# Fitting an antibody to a winged-helix regulator

How does a binder cover a surface where aromatic rings, a charged arginine and polar glutamines lie close together? Burying rings is generally favorable, but burying a charge or a hydrogen-bonding group is costly unless a partner takes the place of water. This site poses that problem across several helices and loops. The target is a bacterial two-component transcriptional regulator of the winged-helix family, possibly just one domain of it, and the binder is an antibody Fv. All structures and binding outcomes here come from computation, not from measurement.

Target sequence: MVDAGDLVIDLGAATVTRAGERVHLTPREWGVLQMLVAHRGRLVTQRQLLQTVWGPAYTEETQYLRVYMGQLRRKLETDPAHPRHLITEAGRGYRFEVPAAGERPSEDR

Starting design: VH: EVQLVESGGGLVQPGGSLRLSCAASGYTFGEYDVHWVRQAPGKGLEWIGGIELVIGAEIFSPKFKGRFTISADTSKNTAYLQMNSLRAEDTAVYYCARYKVFREFDYWGQGTLVTVSS VL: DIQMTQSPSSLSASVGDRVTITCRASSSSVGSYVHWYQQKPGKAPKLLIYSASNLQSGVPSRFSGSRSGTDFTLTISSLQPEDFATYYCQQGYSGATFGQGTKVEIK

The predicted pose of the binder on its target:
């Protein structure tokens, strides 16, 4: 179980909730998400994601990832254009961020 | 309940063509791959390929690429297997199956028989 | 190209017996992406076990799966008359490859 504040991801049950409500993911959306969450805080390369989710014959099909990352961001991010969890590492791959437990914004006094 | 129903099998001469259909119901069709698996009489299972429906990409076993194509019509919840240049060794029951997160086939149709005979 | 080698090709057993079927992957790259199916005569295959050891919903608990390296095992703890069938393993890492099948006959 991974608690990312507004997202709670249960890797064993293959479920994700956003703000306490279950979010439906397709099998391939889940495949991408679970890979990123399992390696949270670390880069997962385009090749690794494609190999795991589509297979070793598809490691150059980076457009597949762009489509699925867009879909995941629309479902899981508050603002898909400015993701907080599903981060692109340009030209390299993607990373899942767990923000500090959402306690105090740095700007509050 | 999830259901997959194949149709379009039959007798065809060598060199001929045939299009099989796989009608799906009981789930959101475009969210899952549909794959084709065949079984020659008295033999084991052989994977042909499938279609990933978000992107529309065909995924083939190398053995079948070029002779067979896979497509879908999401407005009809139906996937298709187009088979060309058929040979006697293509005689088999053809199943469609739903492909899932661990790349397992969790639901299968009942199959449709294709017989290629001169 | 990943091959899946099943053994035995066939077996005969009595109701109540413990039955074990094995499947060896030609590459460790398959990880746990190996699945087991039951097929009865004239019927489509039915998923029993996915990802090496997970029991598919609606499948009796007498079926179990395990992995040791590239060796995968399907176990039926107490064979029932309705378990007469052919069993297939399948890798899902690179496309799909099925084992040749194991026919289980009831004495």
């Amino acid at each position: 179980m991974v608690d990312a504040g507004d997202l709670v991801i249960d890797l064993g049950a293959a479920t994700v909730t956003r703000a306490g409500e279950r979010v439906h993911l397709t099998p391939r959306e889940w495949g991408v998400l679970q890979m990123l969450v399992a390696h949270r805080g670390r880069l997962v390369t385009q090749r690794q994601l494609l190999q795991t989710v589509w297979g070793p014959a598809y490691t150059e099909e980076t457009q597949y990832l762009r489509v699925y990352m867009g879909q995941l961001r629309r479902k899981l991010e508050t603002d898909p254009a400015h993701p907080r969890h599903l981060i692109t590492e340009a030209g390299r791959g993607y990373r899942f961020e767990v923000p500090a437990a959402g306690e105090r914004p740095s700007e509050d006094r | 309940e999830v259901q997959l129903v194949e149709s379009g099998g039959g007798l065809v001469q060598p060199g001929g063509s045939l299009r099989l259909s796989c009608a799906a119901s009981g789930y959101t069709f475009g969210e899952y791959d549909v794959h084709w698996v065949r079984q020659a009489p008295g033999k084991g299972l052989e994977w042909i390929g499938g279609i990933e429906l978000v992107i529309g990409a065909e995924i083939f076993s190398p053995k079948f690429k070029g002779r067979f194509t896979i497509s879908a019509d999401t407005s009809k919840n139906t996937a298709y297997l187009q088979m060309n240049s058929l040979r006697a060794e293509d005689t088999a029951v053809y199943y469609c199956a739903r492909y899932k997160v661990f790349r397992e086939f969790d639901y299968w149709g009942q199959g449709t028989l294709v017989t290629v005979s001169s | 190209d990943i091959q899946m080698t099943q053994s035995p090709s066939s077996l005969s057993a009595s109701v109540g017996d413990r039955v074990t079927i094995t499947c060896r992957a030609s590459s460790s790259s398959v990880g746990s992406y190996v699945h087991w199916y039951q097929q009865k005569p004239g019927k489509a295959p039915k998923l029993l076990i996915y990802s090496a050891s997970n029991l598919q919903s609606g499948v009796p608990s007498r079926f179990s799966g395990s992995r040791s390296g590239t060796d995968f095992t399907l176990t039926i703890s107490s064979l029932q008359p309705e378990d007469f069938a052919t069993y297939y393993c399948q890798q899902g890492y690179s496309g799909a490859t099925f084992g040749q099948g194991t026919k289980v006959e009831i004495k």

Numbering runs sequentially along each chain shown, not by an antibody convention. Each trial makes replacements in the reference, the best design so far, and is compared with it. The starting design is the first reference.

## The heavy-chain loops

Trial 1. What does heavy-chain D33S, in CDR-H1, do to binding?

Result: The variant is predicted to bind far worse. In the reference, heavy-chain D33 forms a salt bridge with target R28, which sits in a helix. With serine, the model cannot place the antibody reliably, so there are no new contacts to read. Serine is shorter and uncharged, and the likely explanation is that it leaves the arginine without an important partner. D33 stays.

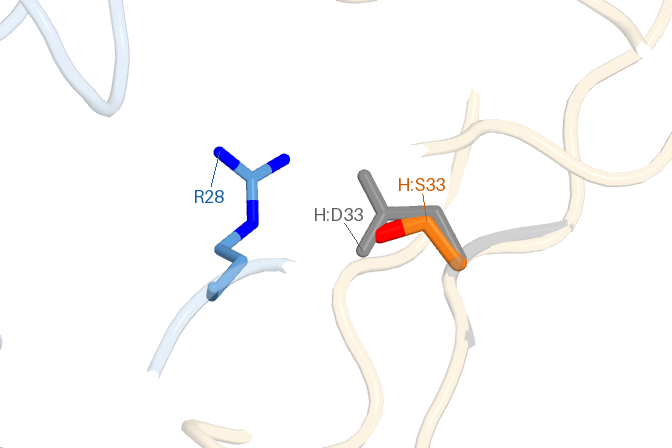
Heavy-chain D33S is laid onto the earlier design's pose beside target R28, with the old side chain gray, the new one orange and target residues blue. Only one of the repeated predictions is pictured each time, with dashes for its possible hydrogen bonds; only those that persist from model to model count as bonds in the text.

Trial 2. How does heavy-chain R103W, in CDR-H3, compare?

Result: It brings a large predicted gain. The arginine only grazes target T52, V53, W54 and G55, where a helix runs into a loop. Tryptophan packs against target W54 and G55 and hydrogen-bonds to the backbone of target T52. Next door, heavy-chain F102 gains packing on target G31 and M35.

This uncharged patch probably suits a rigid ring better than a flexible cation, and the indole offers both a broad face and an NH donor. The variant becomes the reference.

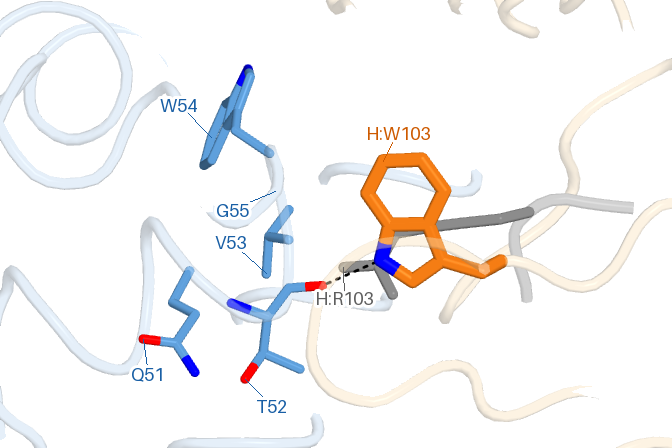
Heavy-chain R103W is shown with target Q51, T52, V53, W54 and G55.

Trial 3. What follows from pairing heavy-chain Y32F, in CDR-H1, with light-chain G92N, in CDR-L3?

Result: The pair is predicted to bind worse. Heavy-chain position 32 packs against target P27 with or without its hydroxyl, and heavy-chain V101 also gains contact with that proline. Light-chain position 92 has no lasting contact with the target as either glycine or asparagine. The contacts do not explain the loss, and neither replacement can be singled out. Both are dropped.

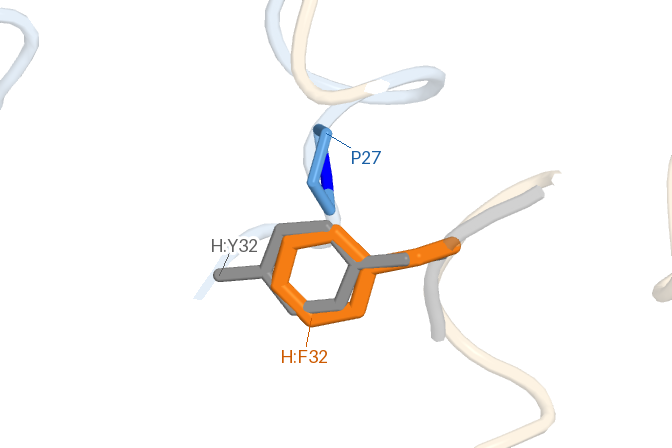
Heavy-chain Y32F is shown next to target P27.

Trial 4. What happens with heavy-chain E52W, in CDR-H2?

Result: A large loss is predicted. The reference glutamate hydrogen-bonds to target Y68, while the tryptophan variant has no dependable modelled pose. Target R28 is also nearby, so the replacement removes a negative charge from a plausible partner while adding considerable bulk. Either effect could be responsible. The reference is unchanged.

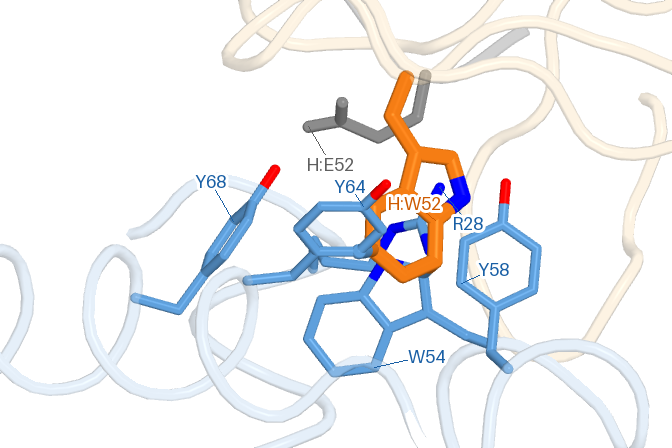
Heavy-chain E52W is shown among target R28, W54, Y58, Y64 and Y68.

## CDR-L3, CDR-H3 and the helix around target T52

Trial 5. What is the effect of light-chain S94L, in CDR-L3?

Result: Predicted binding stays about the same. Serine packs against target Q51, and leucine extends that contact to target T52. Light-chain Y93 also gains packing on T52, and light-chain Y33 gains a hydrogen bond to target Q34, but heavy-chain F102 loses its contact with T52. The larger nonpolar side chain seems to redistribute contacts without a net benefit, and it is not kept.

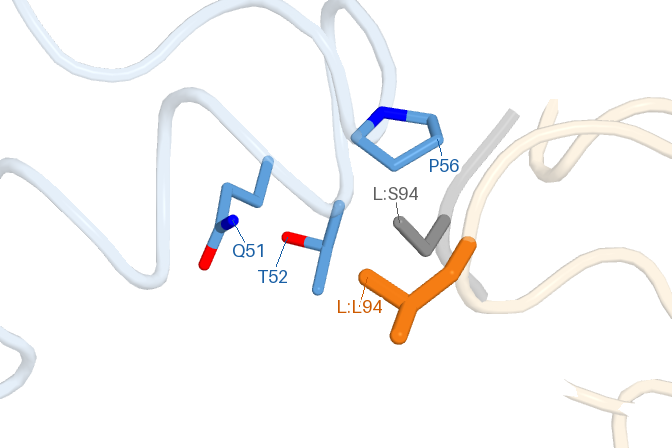
Light-chain S94L is shown with target Q51, T52 and P56.

Trial 6. How does light-chain S94Q fare at the same position?

Result: Again, little change is predicted. Glutamine keeps the packing on target Q51 and reaches target P56, while light-chain Y93 gains contact with target T52. The new amide picks up no hydrogen bond to the target. Since small polar, large polar and nonpolar side chains fare alike, this position appears tolerant. Serine remains.

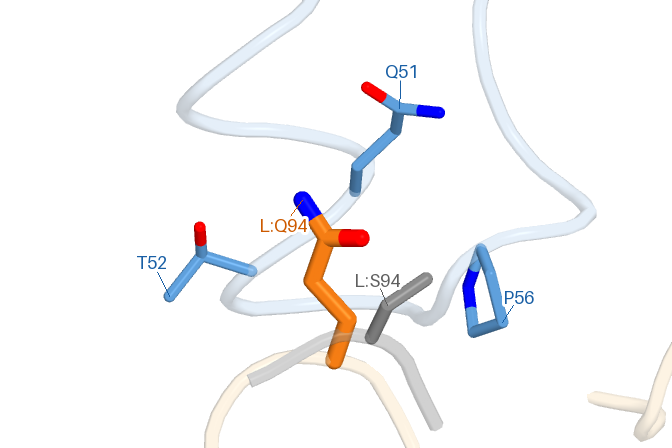
Light-chain S94Q is shown beside target Q51, T52 and P56.

Trial 7. What do heavy-chain F102Y, in CDR-H3, and light-chain Y93E, in CDR-L3, do together?

Result: This variant is predicted to bind much worse. Heavy-chain F102 packs against target G31, Q34, M35 and T52. Tyrosine keeps the packing on Q34 and T52, but trades that on G31 and M35 for a hydrogen bond to the M35 backbone. Light-chain Y93 packs on and hydrogen-bonds to target Q48, and its backbone hydrogen-bonds to target T52. Glutamate merely brushes T52.

New contacts elsewhere do not make up the difference: heavy-chain E52 with target Y68, heavy-chain V101 with target W30, and light-chain Y33 with target Q34. Exchanging a well-engaged ring for an unpartnered charge is a plausible cost, but the added hydroxyl may also contribute. Neither replacement is kept.

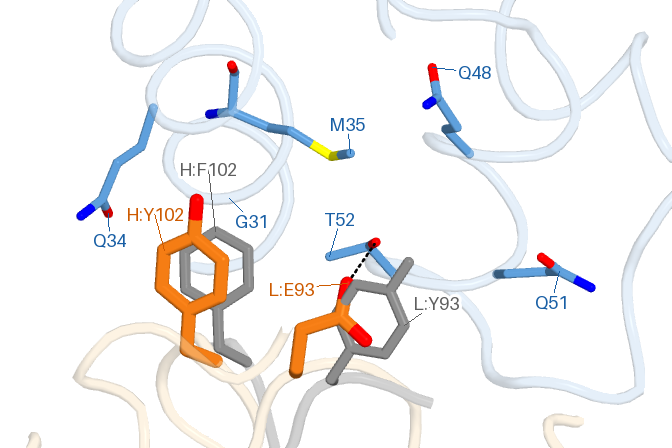
Heavy-chain F102Y and light-chain Y93E are shown with target G31, Q34, M35, Q48, Q51 and T52.

Trial 8. What does heavy-chain W103T do in CDR-H3?

Result: The predicted loss is large, and the complex can no longer be modelled with confidence. Threonine is probably too short to reproduce either the tryptophan's packing on target W54 and G55 or its hydrogen bond to the target T52 backbone. Arginine is long but also fares poorly here, which suggests that the flat ring matters as well as reach. W103 is retained.

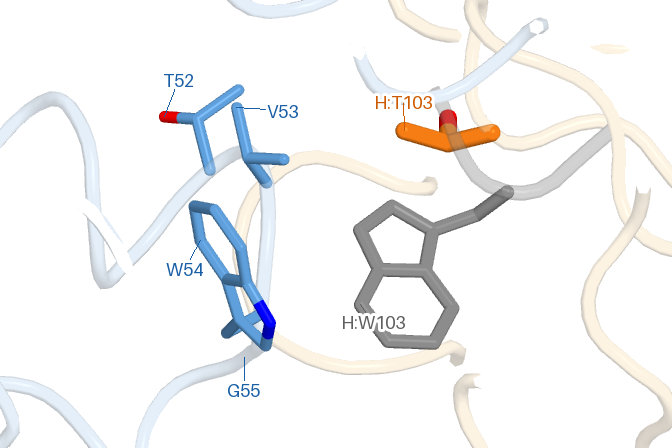
Heavy-chain W103T is laid onto the earlier design's pose beside target T52, V53, W54 and G55.

Trial 9. How does heavy-chain V54H, in CDR-H2, combine with light-chain Y93F?

Result: Together they are predicted to bind worse. Heavy-chain V54 packs against target Y68. Histidine keeps that contact and adds packing and a hydrogen bond with target Q71. Light-chain F93 packs on target Q48 and T52 and keeps the backbone hydrogen bond to T52, but it lacks the hydroxyl and loses the hydrogen bond to Q48.

That lost bond may matter, or histidine may cost more to bury than it repays. The trial cannot separate the two, and both replacements are set aside.

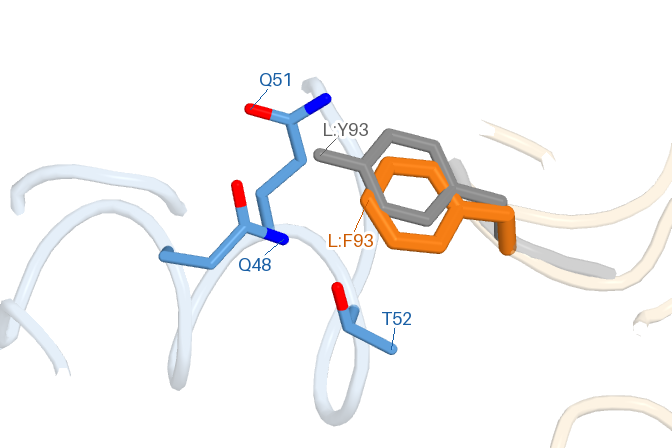
Light-chain Y93F is shown with target Q48, Q51 and T52.

## The face around target P27 and R28, and its flanks

Trial 10. What comes of heavy-chain D33Y/F102Y, in CDR-H1 and CDR-H3?

Result: The model predicts a large loss and finds no trustworthy pose. Tyrosine cannot replace the salt bridge between heavy-chain D33 and target R28, which fits the outcome with serine in trial 1. However, F102Y also alters the ring lying against target G31, Q34, M35 and T52, and it is part of the predicted loss in trial 7. The blame cannot be divided, and the reference stands.

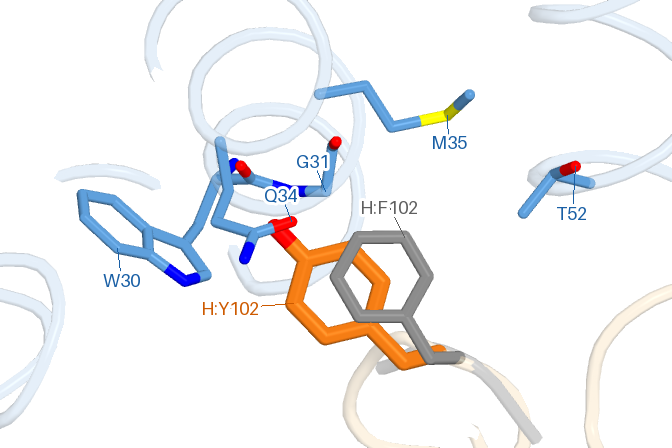
Heavy-chain F102Y is laid onto the earlier design's pose with target W30, G31, Q34, M35 and T52.

Trial 11. How does the complex respond to heavy-chain E31K/E52Y, in CDR-H1 and CDR-H2?

Result: Predicted binding is far worse, and the antibody's placement becomes uncertain. In the reference, heavy-chain E31 hydrogen-bonds to target H24 and packs against H24 and T26, while heavy-chain E52 hydrogen-bonds to target Y68. Lysine reverses one charge and tyrosine removes the other, which probably suits a surface bearing target R28 poorly. The outcome echoes E52W, but says nothing certain about E31K alone. Both are discarded.

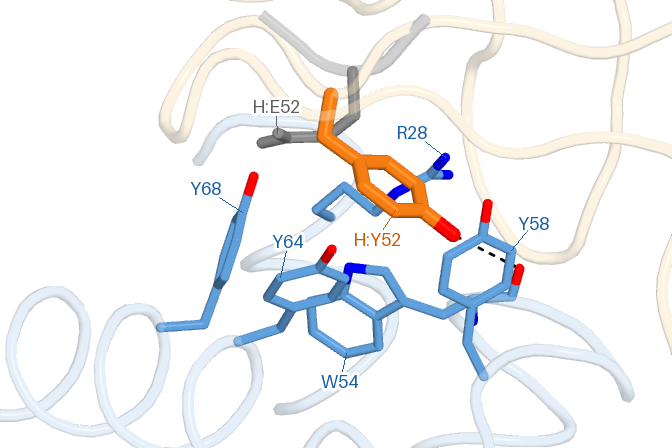
Heavy-chain E52Y is shown among target R28, W54, Y58, Y64 and Y68.

Trial 12. What difference does heavy-chain V101N make in CDR-H3?

Result: There is no clear predicted change. In the reference, valine makes only glancing contact with target P27, W30 and G31, whereas asparagine packs against P27 and W30. Heavy-chain Y99 gains packing on target R28, and light-chain Y33 hydrogen-bonds to target Q34. Closer contact may be offset by the cost of putting a polar amide against nonpolar rings. Valine stays.

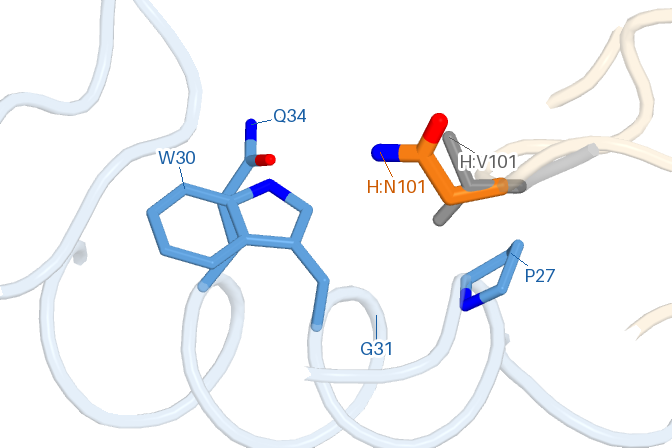
Heavy-chain V101N is shown with target P27, W30, G31 and Q34.

Trial 13. What does light-chain Y93T do by itself?

Result: It is predicted to bind worse. Threonine only skims target Q51 and T52. The tyrosine's packing and hydrogen bond with target Q48 disappear, as does its backbone hydrogen bond to T52, although heavy-chain E52 gains packing on target Y68.

This trial isolates the position and suggests that a hydroxyl is of little use without the ring that carries it out to Q48. That reading also fits the paired trials with glutamate and phenylalanine here. Y93 is kept.

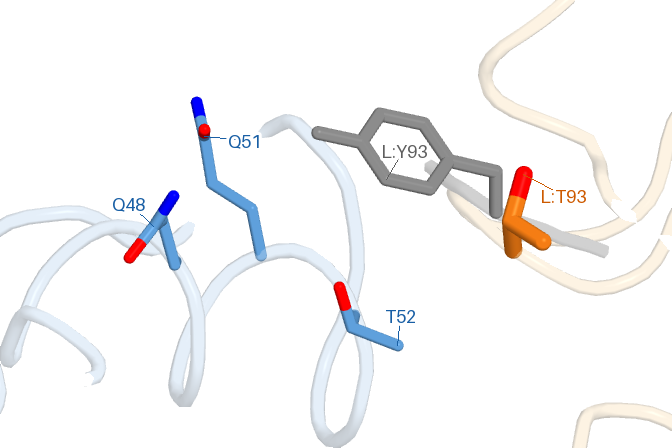
Light-chain Y93T is shown beside target Q48, Q51 and T52.

Trial 14. What is the effect of heavy-chain K100S/V101Y, at adjacent CDR-H3 positions?

Result: The pair gives a predicted gain. Heavy-chain K100 lies at the fringe of target P27 and R28, and serine just grazes P27. In place of the valine's glancing contacts, heavy-chain Y101 packs against target P27 and W30 and reaches target A14 in a strand. Heavy-chain Y99 gains packing on target R28, light-chain Y93 packs on target T52, and light-chain Y33 hydrogen-bonds to target Q34.

The Y99 and Y33 contacts also arise with V101N, so they seem insufficient to explain the gain. A broad ring may cover the nonpolar patch better, and removing lysine may ease repulsion from R28. Neither replacement is tested alone, and both enter the new reference.

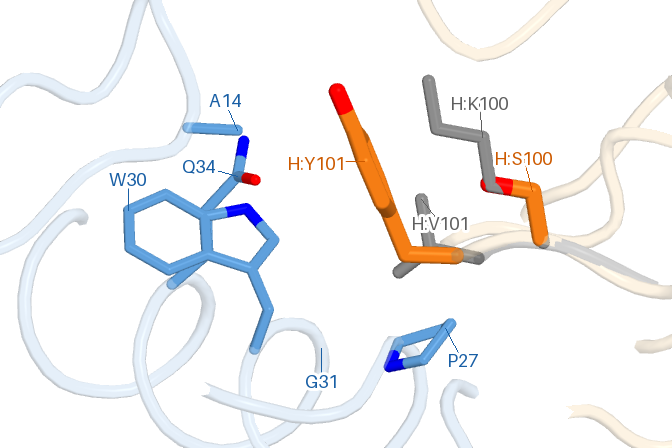
Heavy-chain K100S/V101Y is shown with target A14, P27, W30, G31 and Q34.

Trial 15. What happens with heavy-chain E52D, in CDR-H2?

Result: The variant is predicted to bind better. Glutamate packs against target R28 and hydrogen-bonds to target Y68. Aspartate keeps both contacts and adds a salt bridge to R28, a hydrogen bond to target W54 and packing on Y68. Heavy-chain I55 loses its own packing on Y68.

The charge is unchanged, so the likely advantage is geometry: the shorter side chain sets its carboxylate among the target's donors. This also fits the large predicted losses with tryptophan alone and tyrosine in a pair. The variant becomes the reference.

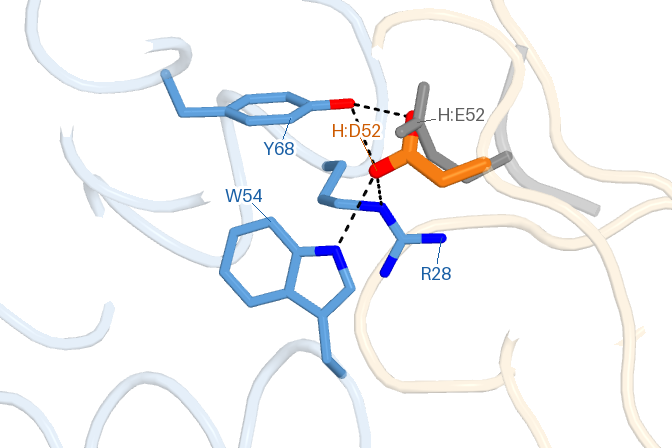
Heavy-chain E52D is shown with target R28, W54 and Y68.

## What this target wants from a binder

The best design overall carries heavy-chain E52D/K100S/V101Y/R103W and the original light chain. It is predicted to bind far better than the starting design, with a confidently modelled interface.

Final design: VH: EVQLVESGGGLVQPGGSLRLSCAASGYTFGEYDVHWVRQAPGKGLEWIGGIDLVIGAEIFSPKFKGRFTISADTSKNTAYLQMNSLRAEDTAVYYCARYSYFWEFDYWGQGTLVTVSS VL: DIQMTQSPSSLSASVGDRVTITCRASSSSVGSYVHWYQQKPGKAPKLLIYSASNLQSGVPSRFSGSRSGTDFTLTISSLQPEDFATYYCQQGYSGATFGQGTKVEIK

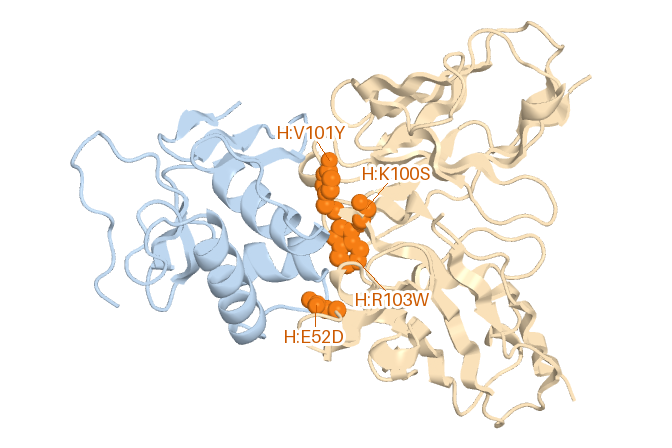
The whole final complex is shown with the target pale blue, the binder pale orange and the side chains that differ from the start as orange spheres.

The predictions favor short acidic side chains at heavy-chain positions 33 and 52, both paired with target R28. Around them, they favor rings on the uncharged patches. Heavy-chain W103 covers target W54 and G55 while bonding to the target T52 backbone. Heavy-chain Y101, supported only in combination with S100, covers target A14, P27 and W30.

Light-chain position 93 favors tyrosine, although its final contact is packing on target T52 and the earlier bond to target Q48 does not persist. Light-chain position 94 tolerates every side chain tried. Heavy-chain E31, Y32, V54 and F102 also meet the target, but they change only in pairs, so the case for keeping each is less certain.

The predictions argue against removing the acids near target R28, putting bulky rings in their place, or shrinking heavy-chain W103 or light-chain Y93. They favor side chains matched to the target in charge, reach and shape, since extra contacts alone often bring no predicted gain.